A minibinder against an arthropod T-box domain-containing protein

The starting design was a helical minibinder of 66 residues that sat with its first, third and fourth helices against a T-box domain-containing protein from Arthropoda. All structures and outcomes here are computed predictions, plausible but never checked by experiment.

Target sequence: MLKPKCNCPELERVDCRLENKELWDRFHELGTEMIITKTGRRMFPTVRCSFSGVELDARYVALMDIVPVDVKRYRYAYHRSSWLVAGKADAPAPVRLYMHPDAPFTGEQLRKQVVSFEKTKLTNNEMDKSGHIVLNSMHKYQPRIHLVKLRPDYHYNGNTPVINNVEYQQFRTFVFPETQFIAVTAYQNQLITKLKIDSNPFAKGFRDSSRLTDLERYEM

Starting binder: MLKFMIPIMKLLKKKFGGKHEDEFDKLIKKMEKGDLRAVNKSIKFLFGIEEENPNDKMLKEILEMT

Structure prediction before any mutation:
């Protein structure tokens, strides 16, 4: 289910904060949409989180997955500016874990920084071989953040740790309901499009500078 | 939104307008008439252009803004 889970007493004292909660809340009020494409598309807003109460000398891995909220397929009713249930959900793709690329973290490192899942990509390609997260269009999803505490004897050869299933690890799962979204291949609600453009740092910097002129130079 | 998208579409038409010229013109005309639904159609259209041109830096930067 979408409930937070913890199988490790040491992780019960860990707190996880959604660092961009105010931005997520603005999208949540409108009904968050995330573009999925054949080649994969980054999320905006990104899931940015911070951790406190970690053990400074322990090693951790931060992971994200994205799971269905329900068994419903949605449609957008333009005349009502709202989402409606259109039927039963399509069969979900297998859930993929996205490991944060800077893992493993020491507890000291984890305490001092924001963990940002900005490189996660969402796709509608069931045949994806790039490790992107595969989602169904017009279905509602919940991102989940998993914090895994590595055992002190964990074998690590300087390569990225391999975690196939968090249930076999000492783990805690964090859930932020305001990060729920409907996956779409094209934006449905115009207010979502406006908010994405108005609040995206790349777009904001573009409007506040002569970056359009810079883009014109690419033609040279 | 329209003040943002119309100049972008005109710029991209110069680079990608060949076989796509009619669709660029159609979407730009709709947006110039104030049709906000053409904004989302334009963004979806540009995702199709990106699939045809996956290494184009200008298009990638523009789509990151949406």
């Amino acid at each position: 289910m979408l409930k937070p889970k913890c199988n490790c007493p040491e992780l019960e004292r860990v707190d996880c904060r959604l660092e961009n909660k105010e931005l997520w809340d603005r999208f949540h009020e409108l009904g968050t949409e995330m573009i999925i494409t054949k080649t994969g598309r980054r999320m905006f807003p990104t899931v940015r989180c911070s951790f406190s109460g970690v053990e400074l000398d322990a090693r951790y891995v931060a992971l994200m997955d994205i799971v269905p909220v329900d068994v419903k397929r949605y449609r957008y009713a333009y005349h009502r500016s709202s989402w409606l249930v259109a039927g039963k959900a399509d069969a979900p793709a297998p859930v993929r874990l996205y490991m944060h690329p800077d893992a493993p973290f020491t507890g000291e490192q984890l305490r001092k920084q924001v963990v940002s899942f900005e490189k996660t990509k969402l796709t509608n390609n069931e045949m994806d071989k790039s490790g992107h997260i595969v989602l169904n269009s017009m279905h509602k999803y919940q991102p989940r953040i998993h914090l895994v505490k590595l055992r002190p004897d964990y074998h690590y050869n300087g390569n990225t740790p391999v975690i196939n299933n968090v249930e076999y690890q000492q783990f805690r799962t964090f859930v932020f309901p305001e990060t729920q979204f409907i996956a779409v291949t094209a934006y449905q609600n115009q207010l979502i499009t406006k908010l994405k453009i108005d609040s995206n740092p790349f777009a904001k910097g573009f409007r506040d500078s002569s970056r359009l002129t810079d883009l014109e130079r690419y033609e040279m | 939104m329209l003040k943002f998208m119309i100049p972008i579409m005109k710029l991209l038409k110069k680079k990608f307008g060949g076989k796509h010229e009619d669709e660029f013109d159609k979407l730009i005309k709709k947006m110039e008439k104030g049709d906000l639904r053409a904004v989302n159609k334009s963004i979806k259209f540009l995702f199709g252009i990106e699939e045809e041109n996956p290494n184009d830096k200008m298009l990638k930067e523009i789509l990151e803004m949406t």

On helix 1, the binder's M1, F4, I8 and L11 covered a stretch of target that included T193, I197, F206 and L215. On helix 3, N40 hydrogen-bonded to target Y187 and T193, while F47 and E50 met target R41. Helix 4 laid M58 and I62 against target L215, and M65 against target F202, A203 and F206. Each mutant was made from the best design so far, its parent.

Mutant 1. What L63E did, basically, was sharply reduce predicted binding. In the parent, L63 on helix 4 hydrogen-bonded through its backbone to target R41, but the mutant could not be placed reliably on the target. Glutamate might look like a natural partner for arginine, yet a backbone contact says little about which side chain will fit.

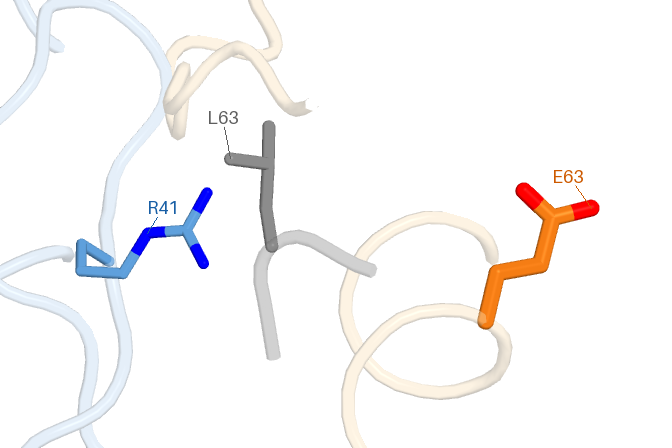
L63E overlaid on the parent's pose beside target R41, with the old side chain gray, the new one orange and target residues blue. These views use one predicted model apiece and draw its polar contacts as dashes; the description keeps to bonds found in a majority of the models.

Mutant 2. After L63K, the binder was predicted to bind far more loosely. The backbone bond to target R41 again gave way to an uncertain pose. Since both charges failed, I would suspect the loss of leucine more than the sign of the charge.

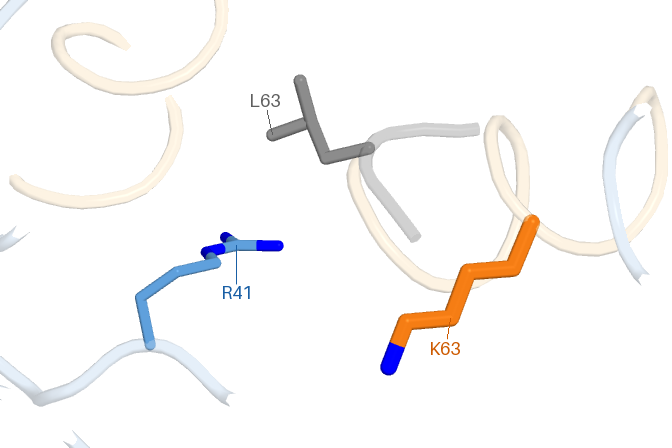
L63K overlaid on the parent's pose beside target R41.

Mutant 3. Against the parent, N40V lost heavily on predicted binding. N40, on helix 3, had rested against target Y187 while hydrogen-bonding to its backbone and to target T193. A valine side chain can form no such bonds, which may be why no dependable complex emerged.

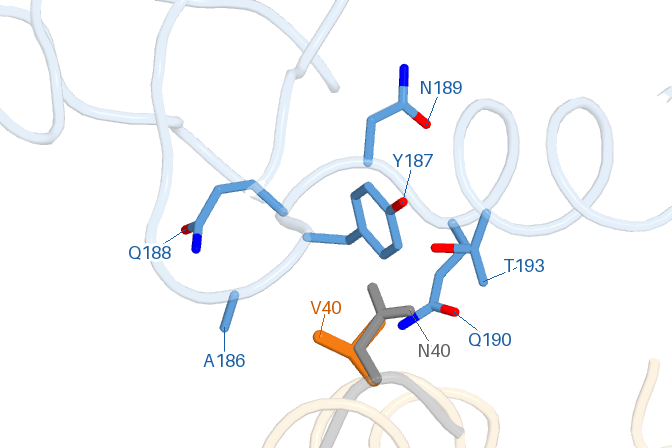
N40V on the parent's pose, near target Y187, Q190 and T193.

Mutant 4. What N40I did was cut predicted binding severely. Isoleucine offers more surface than valine for covering target Y187, but it likewise lacks asparagine's amide, and the binder's position was left unresolved. Extra hydrophobic bulk apparently could not stand in for the polar contacts.

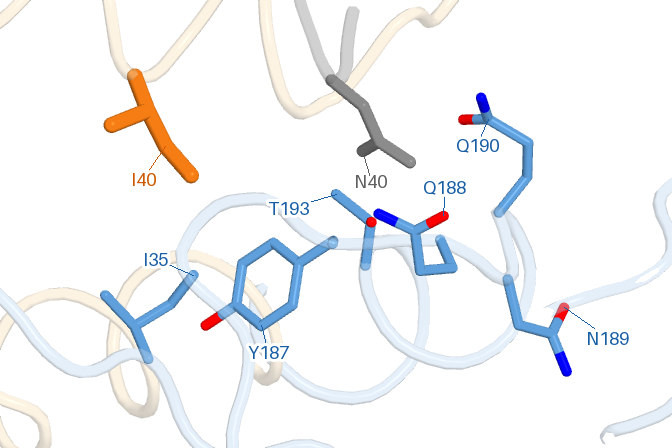
N40I on the parent's pose, near target I35, Y187 and T193.

Mutant 5. After M65N, binding was expected to be far weaker. M65, at the end of helix 4, had nestled against target F202, A203 and F206, whereas the mutant had no convincing fit. Short, polar asparagine is probably a poor replacement for a flexible, greasy chain among aromatic rings.

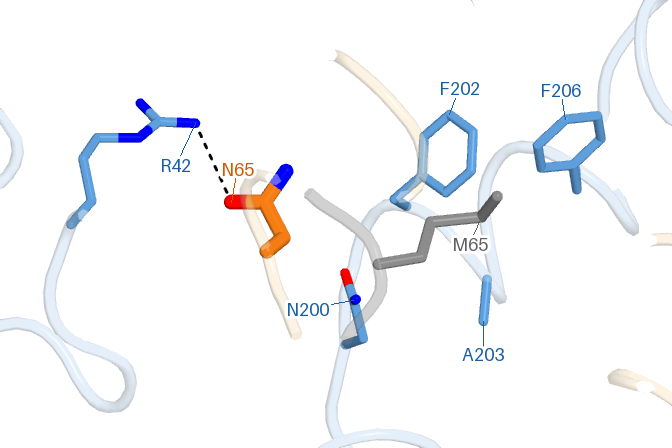
M65N with target N200, F202, A203 and F206.

Mutant 6. Against the parent, L63V fell far behind in modelled binding. The backbone that bonded to target R41 was chemically unchanged, yet no trustworthy pose remained. Hydrophobicity alone was evidently not enough. Valine is shorter than leucine and less comfortable in a helix, and either could matter.

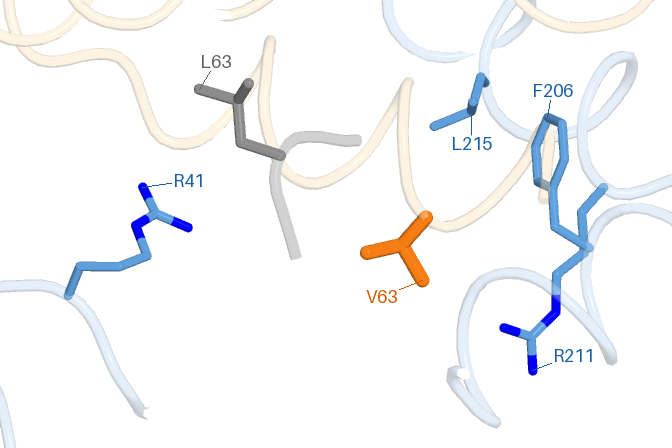
L63V on the parent's pose, with target R41, F206, R211 and L215.

Mutant 7. The basic effect of M58D was a large drop in predicted binding. M58, on helix 4, had lain against target L215 and Y218, and the mutant found no settled position. Aspartate likely removed that nonpolar cover and introduced a charge that is costly to bury.

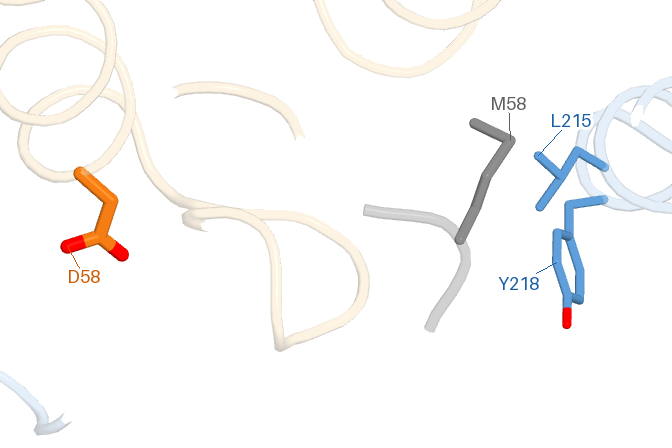
M58D on the parent's pose, beside target L215 and Y218.

Mutant 8. After P7K, the binder was predicted to bind tighter, and this mutant became the parent. P7, on helix 1, had only grazed target L212, while lysine's long aliphatic stem packed against it. Replacing proline also restores a backbone NH, so a steadier helix may have contributed.

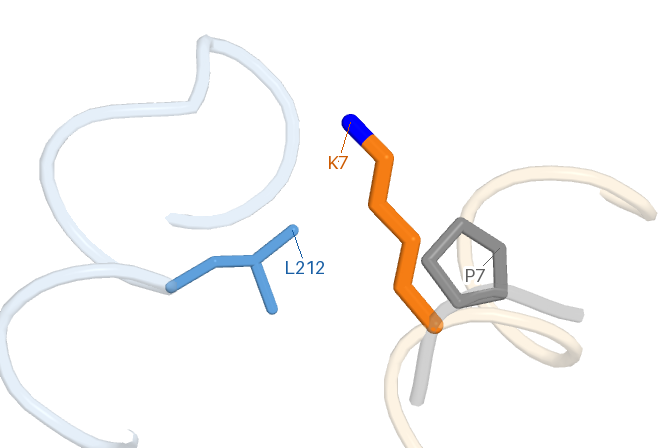
P7K beside target L212.

Mutant 9. Against the parent, F4L, V39M and E51L together lost badly on predicted binding. F4, on helix 1, had contacted target I197, A203, F206 and R207. On helix 3, V39 had brushed target T193 and E51 had leaned on target K38. The mutant gave no reliable arrangement to inspect. Losing the broad aromatic ring is a plausible cause, but none of these changes was tested alone.

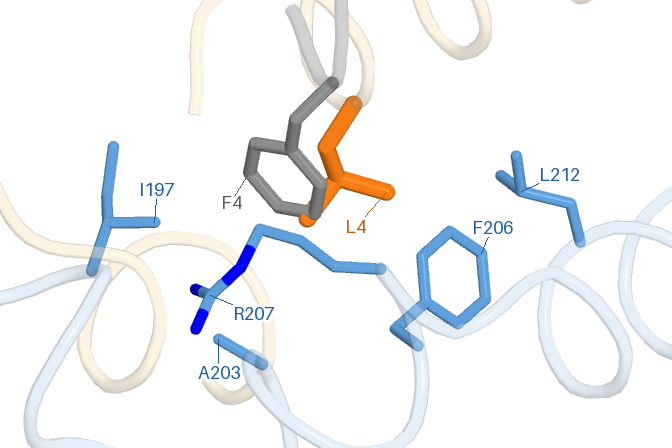
F4L on the parent's pose, among target I197, A203, F206 and R207.

Mutant 10. What E51Y did on its own was greatly reduce predicted binding. E51 had lain against target K38, and with tyrosine the docking became uncertain. Either glutamate or an aromatic ring can sit well beside lysine, so that contact does not explain the loss.

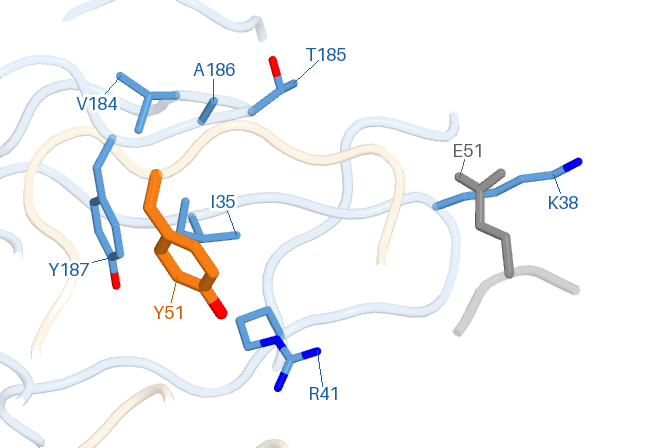
E51Y on the parent's pose, near target I35, K38 and R41.

Mutant 11. After T66M, the binder was expected to hold far more loosely. T66, its last residue, had made a backbone hydrogen bond to target Y187, and the mutant had no well-defined placement. Methionine could in principle keep that bond, so the cause is unclear, though the longer side chain may have been hard to accommodate.

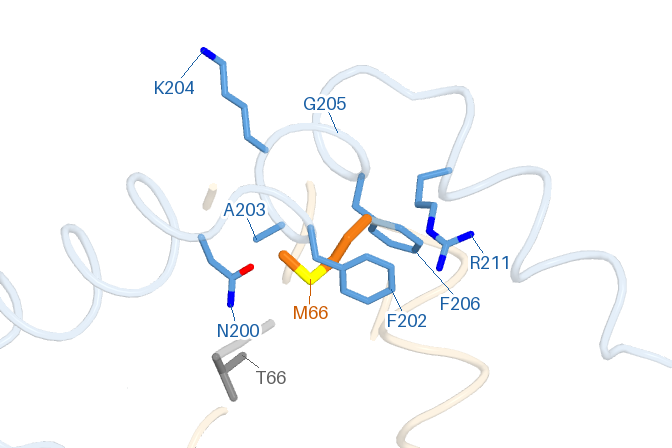
T66M on the parent's pose, near target N200, F202, A203 and F206.

Mutant 12. Against the parent, L36M, F47N and E51Y together won on predicted binding, and all three helix 3 changes were carried forward. F47 had packed against target I35, T37 and R41, whereas N47 hydrogen-bonded to R41. Y51 kept the contact with target K38, and M36 only skimmed target Q190, where L36 had made a backbone hydrogen bond. Elsewhere, binder K15 and E64 gained contacts with target Y218 and R42, respectively. Since E51Y alone had done so poorly, its effect seems to depend on its neighbors. Perhaps the smaller residue at 47, a turn away, made room for the ring, but no single change can take the credit.

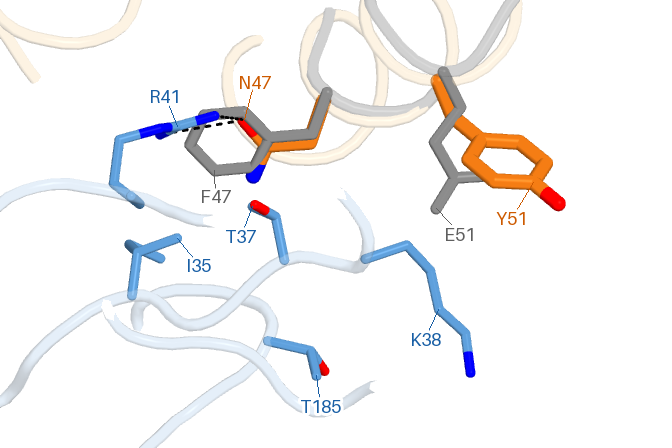
F47N and E51Y with target I35, T37, K38 and R41.

Mutant 13. What N47D did, in short, was reduce predicted binding. Aspartate turned the hydrogen bond with target R41 into a salt bridge and touched target T37. However, binder E50 lost its own bridge to R41 and lay against target T39 instead. The two carboxylates probably competed for one arginine, so the new bridge merely displaced an old one.

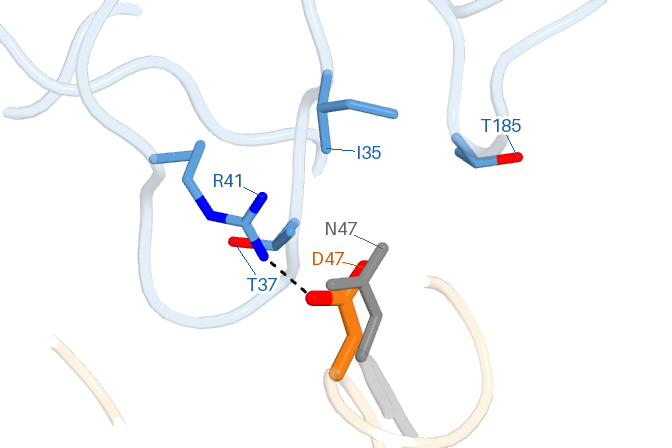
N47D with target I35, T37, R41 and T185.

Mutant 14. After E61K, the binder was predicted to bind tighter, and the change was kept. In the parent, E61 on helix 4 rested against target F202, while K61 made only glancing contact with F202 and Y218. The gains appeared on helix 1, where K7 picked up packing with target F206 and hydrogen bonds to the backbone of F206 and S209. Meanwhile binder L11 left target E216, and binder K15 and M58 left target Y218. The charge reversal may have helped indirectly by shifting the fit, since the local contacts do not explain the gain.

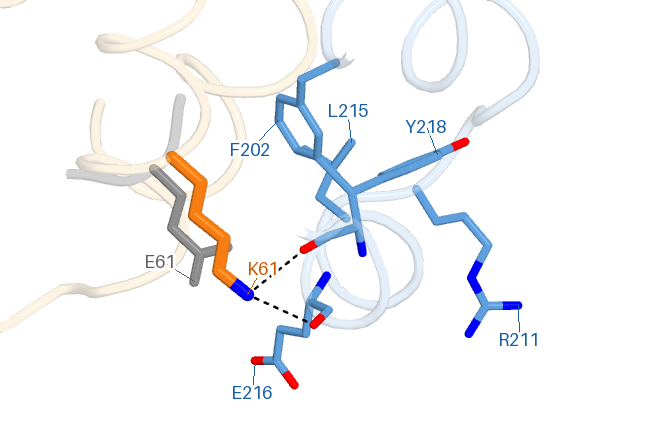
E61K with target F202, R211, E216 and Y218.

Mutant 15. Against the parent, K7H, N40T and E64L together lost by a wide margin in modelled binding. H7 lay against target L212, giving up lysine's hydrogen bonds to the backbone of target F206, R207 and S209. T40 still touched target Y187 and bonded to T193, but missed the Y187 backbone. L64 kept its packing with target R42 and its backbone bond to N200, but lost the R42 salt bridge. Binder M36 also lost a backbone bond to target Q190 that was present in this parent. Every change removed polar contacts, so the blame cannot be apportioned.

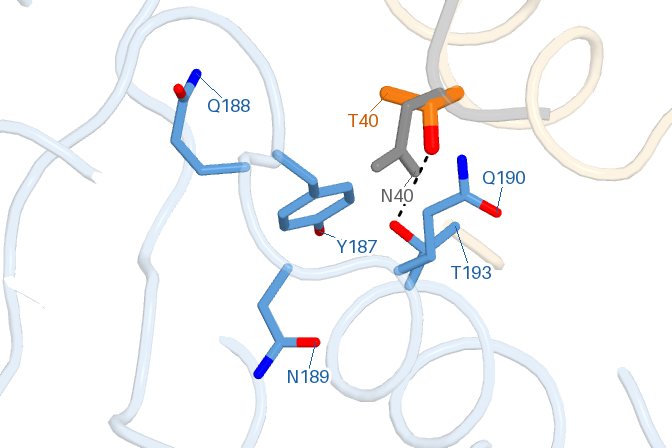
N40T with target Y187, Q190 and T193.

Mutant 16. What M65Y did was steeply lower predicted binding. Methionine had again been lodged against target F202, A203 and F206, and tyrosine left no credible pose. With asparagine failing here too, this patch seems to prefer a pliable nonpolar chain to either a small amide or a rigid, hydroxyl-tipped ring.

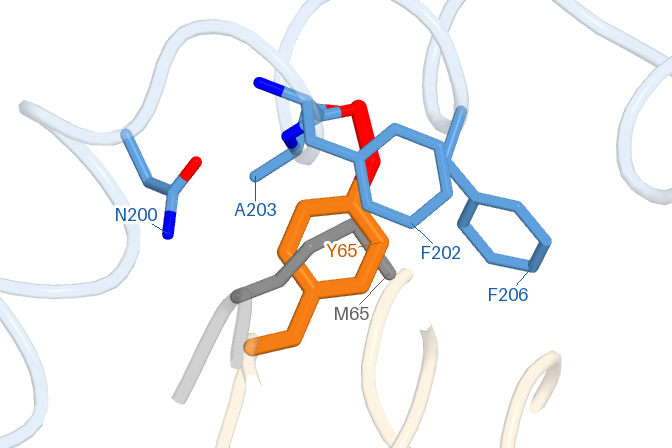
M65Y with target N200, F202, A203 and F206.

Mutant 17. After L63V, now made in the newer parent, the binder was again predicted to bind far more loosely. This time there was a pose to examine, and leucine and valine alike scarcely reached target R41. Binder K15 and D56 gained contacts with target Y218, but binder M5 came off target I197, and K7 lost its packing and hydrogen bond with target F206. That suggests L63 helps position the binder's helices despite touching little of the target.

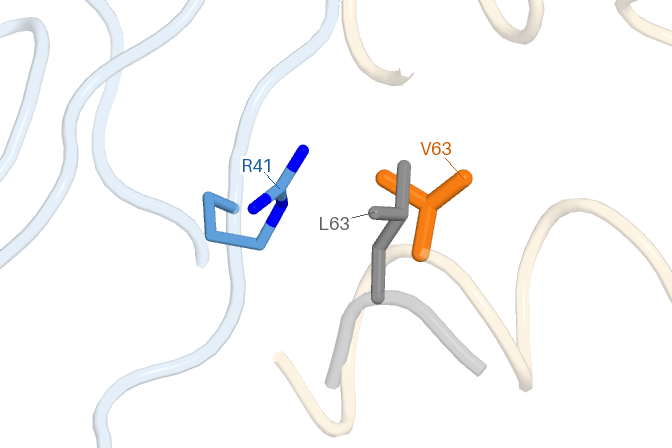
L63V beside target R41.

The best design was mutant 14, which carried P7K, L36M, F47N, E51Y and E61K. It was predicted to bind far better than the starting design, and its interface was modelled with confidence.

Final binder: MLKFMIKIMKLLKKKFGGKHEDEFDKLIKKMEKGDMRAVNKSIKFLNGIEYENPNDKMLKKILEMT

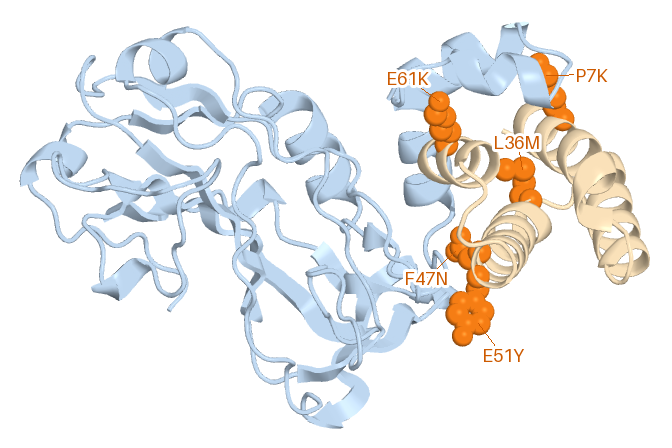
The whole final complex, with the target pale blue, the binder pale orange and side chains that differ from the start as orange spheres.

The predictions favor a binder that covers the target's nonpolar surface around I197, F202, F206, L212 and L215. Binder M1, F4, M5, I8 and L11 did this from helix 1, and M58, I62 and M65 from helix 4. Methionine was preferred to the alternatives tried at 58 and 65, as were leucine at 63 and threonine at 66.

Around that surface, they favor well-placed polar groups on the binder: a long lysine at 7 reaching the target backbone at F206, R207 and S209, asparagine at 40 for target Y187 and T193, neutral N47 beside acidic E50 for target R41, and glutamate at 64 for target R42, although that last position was never changed alone. Lysine was preferred to glutamate at 61, while M36 and Y51 are supported only in combination with N47. The predictions argue against proline at 7, valine or isoleucine at 40, a second acid at 47, aspartate at 58, a charge or valine at 63, and a small polar or bulky aromatic side chain at 65.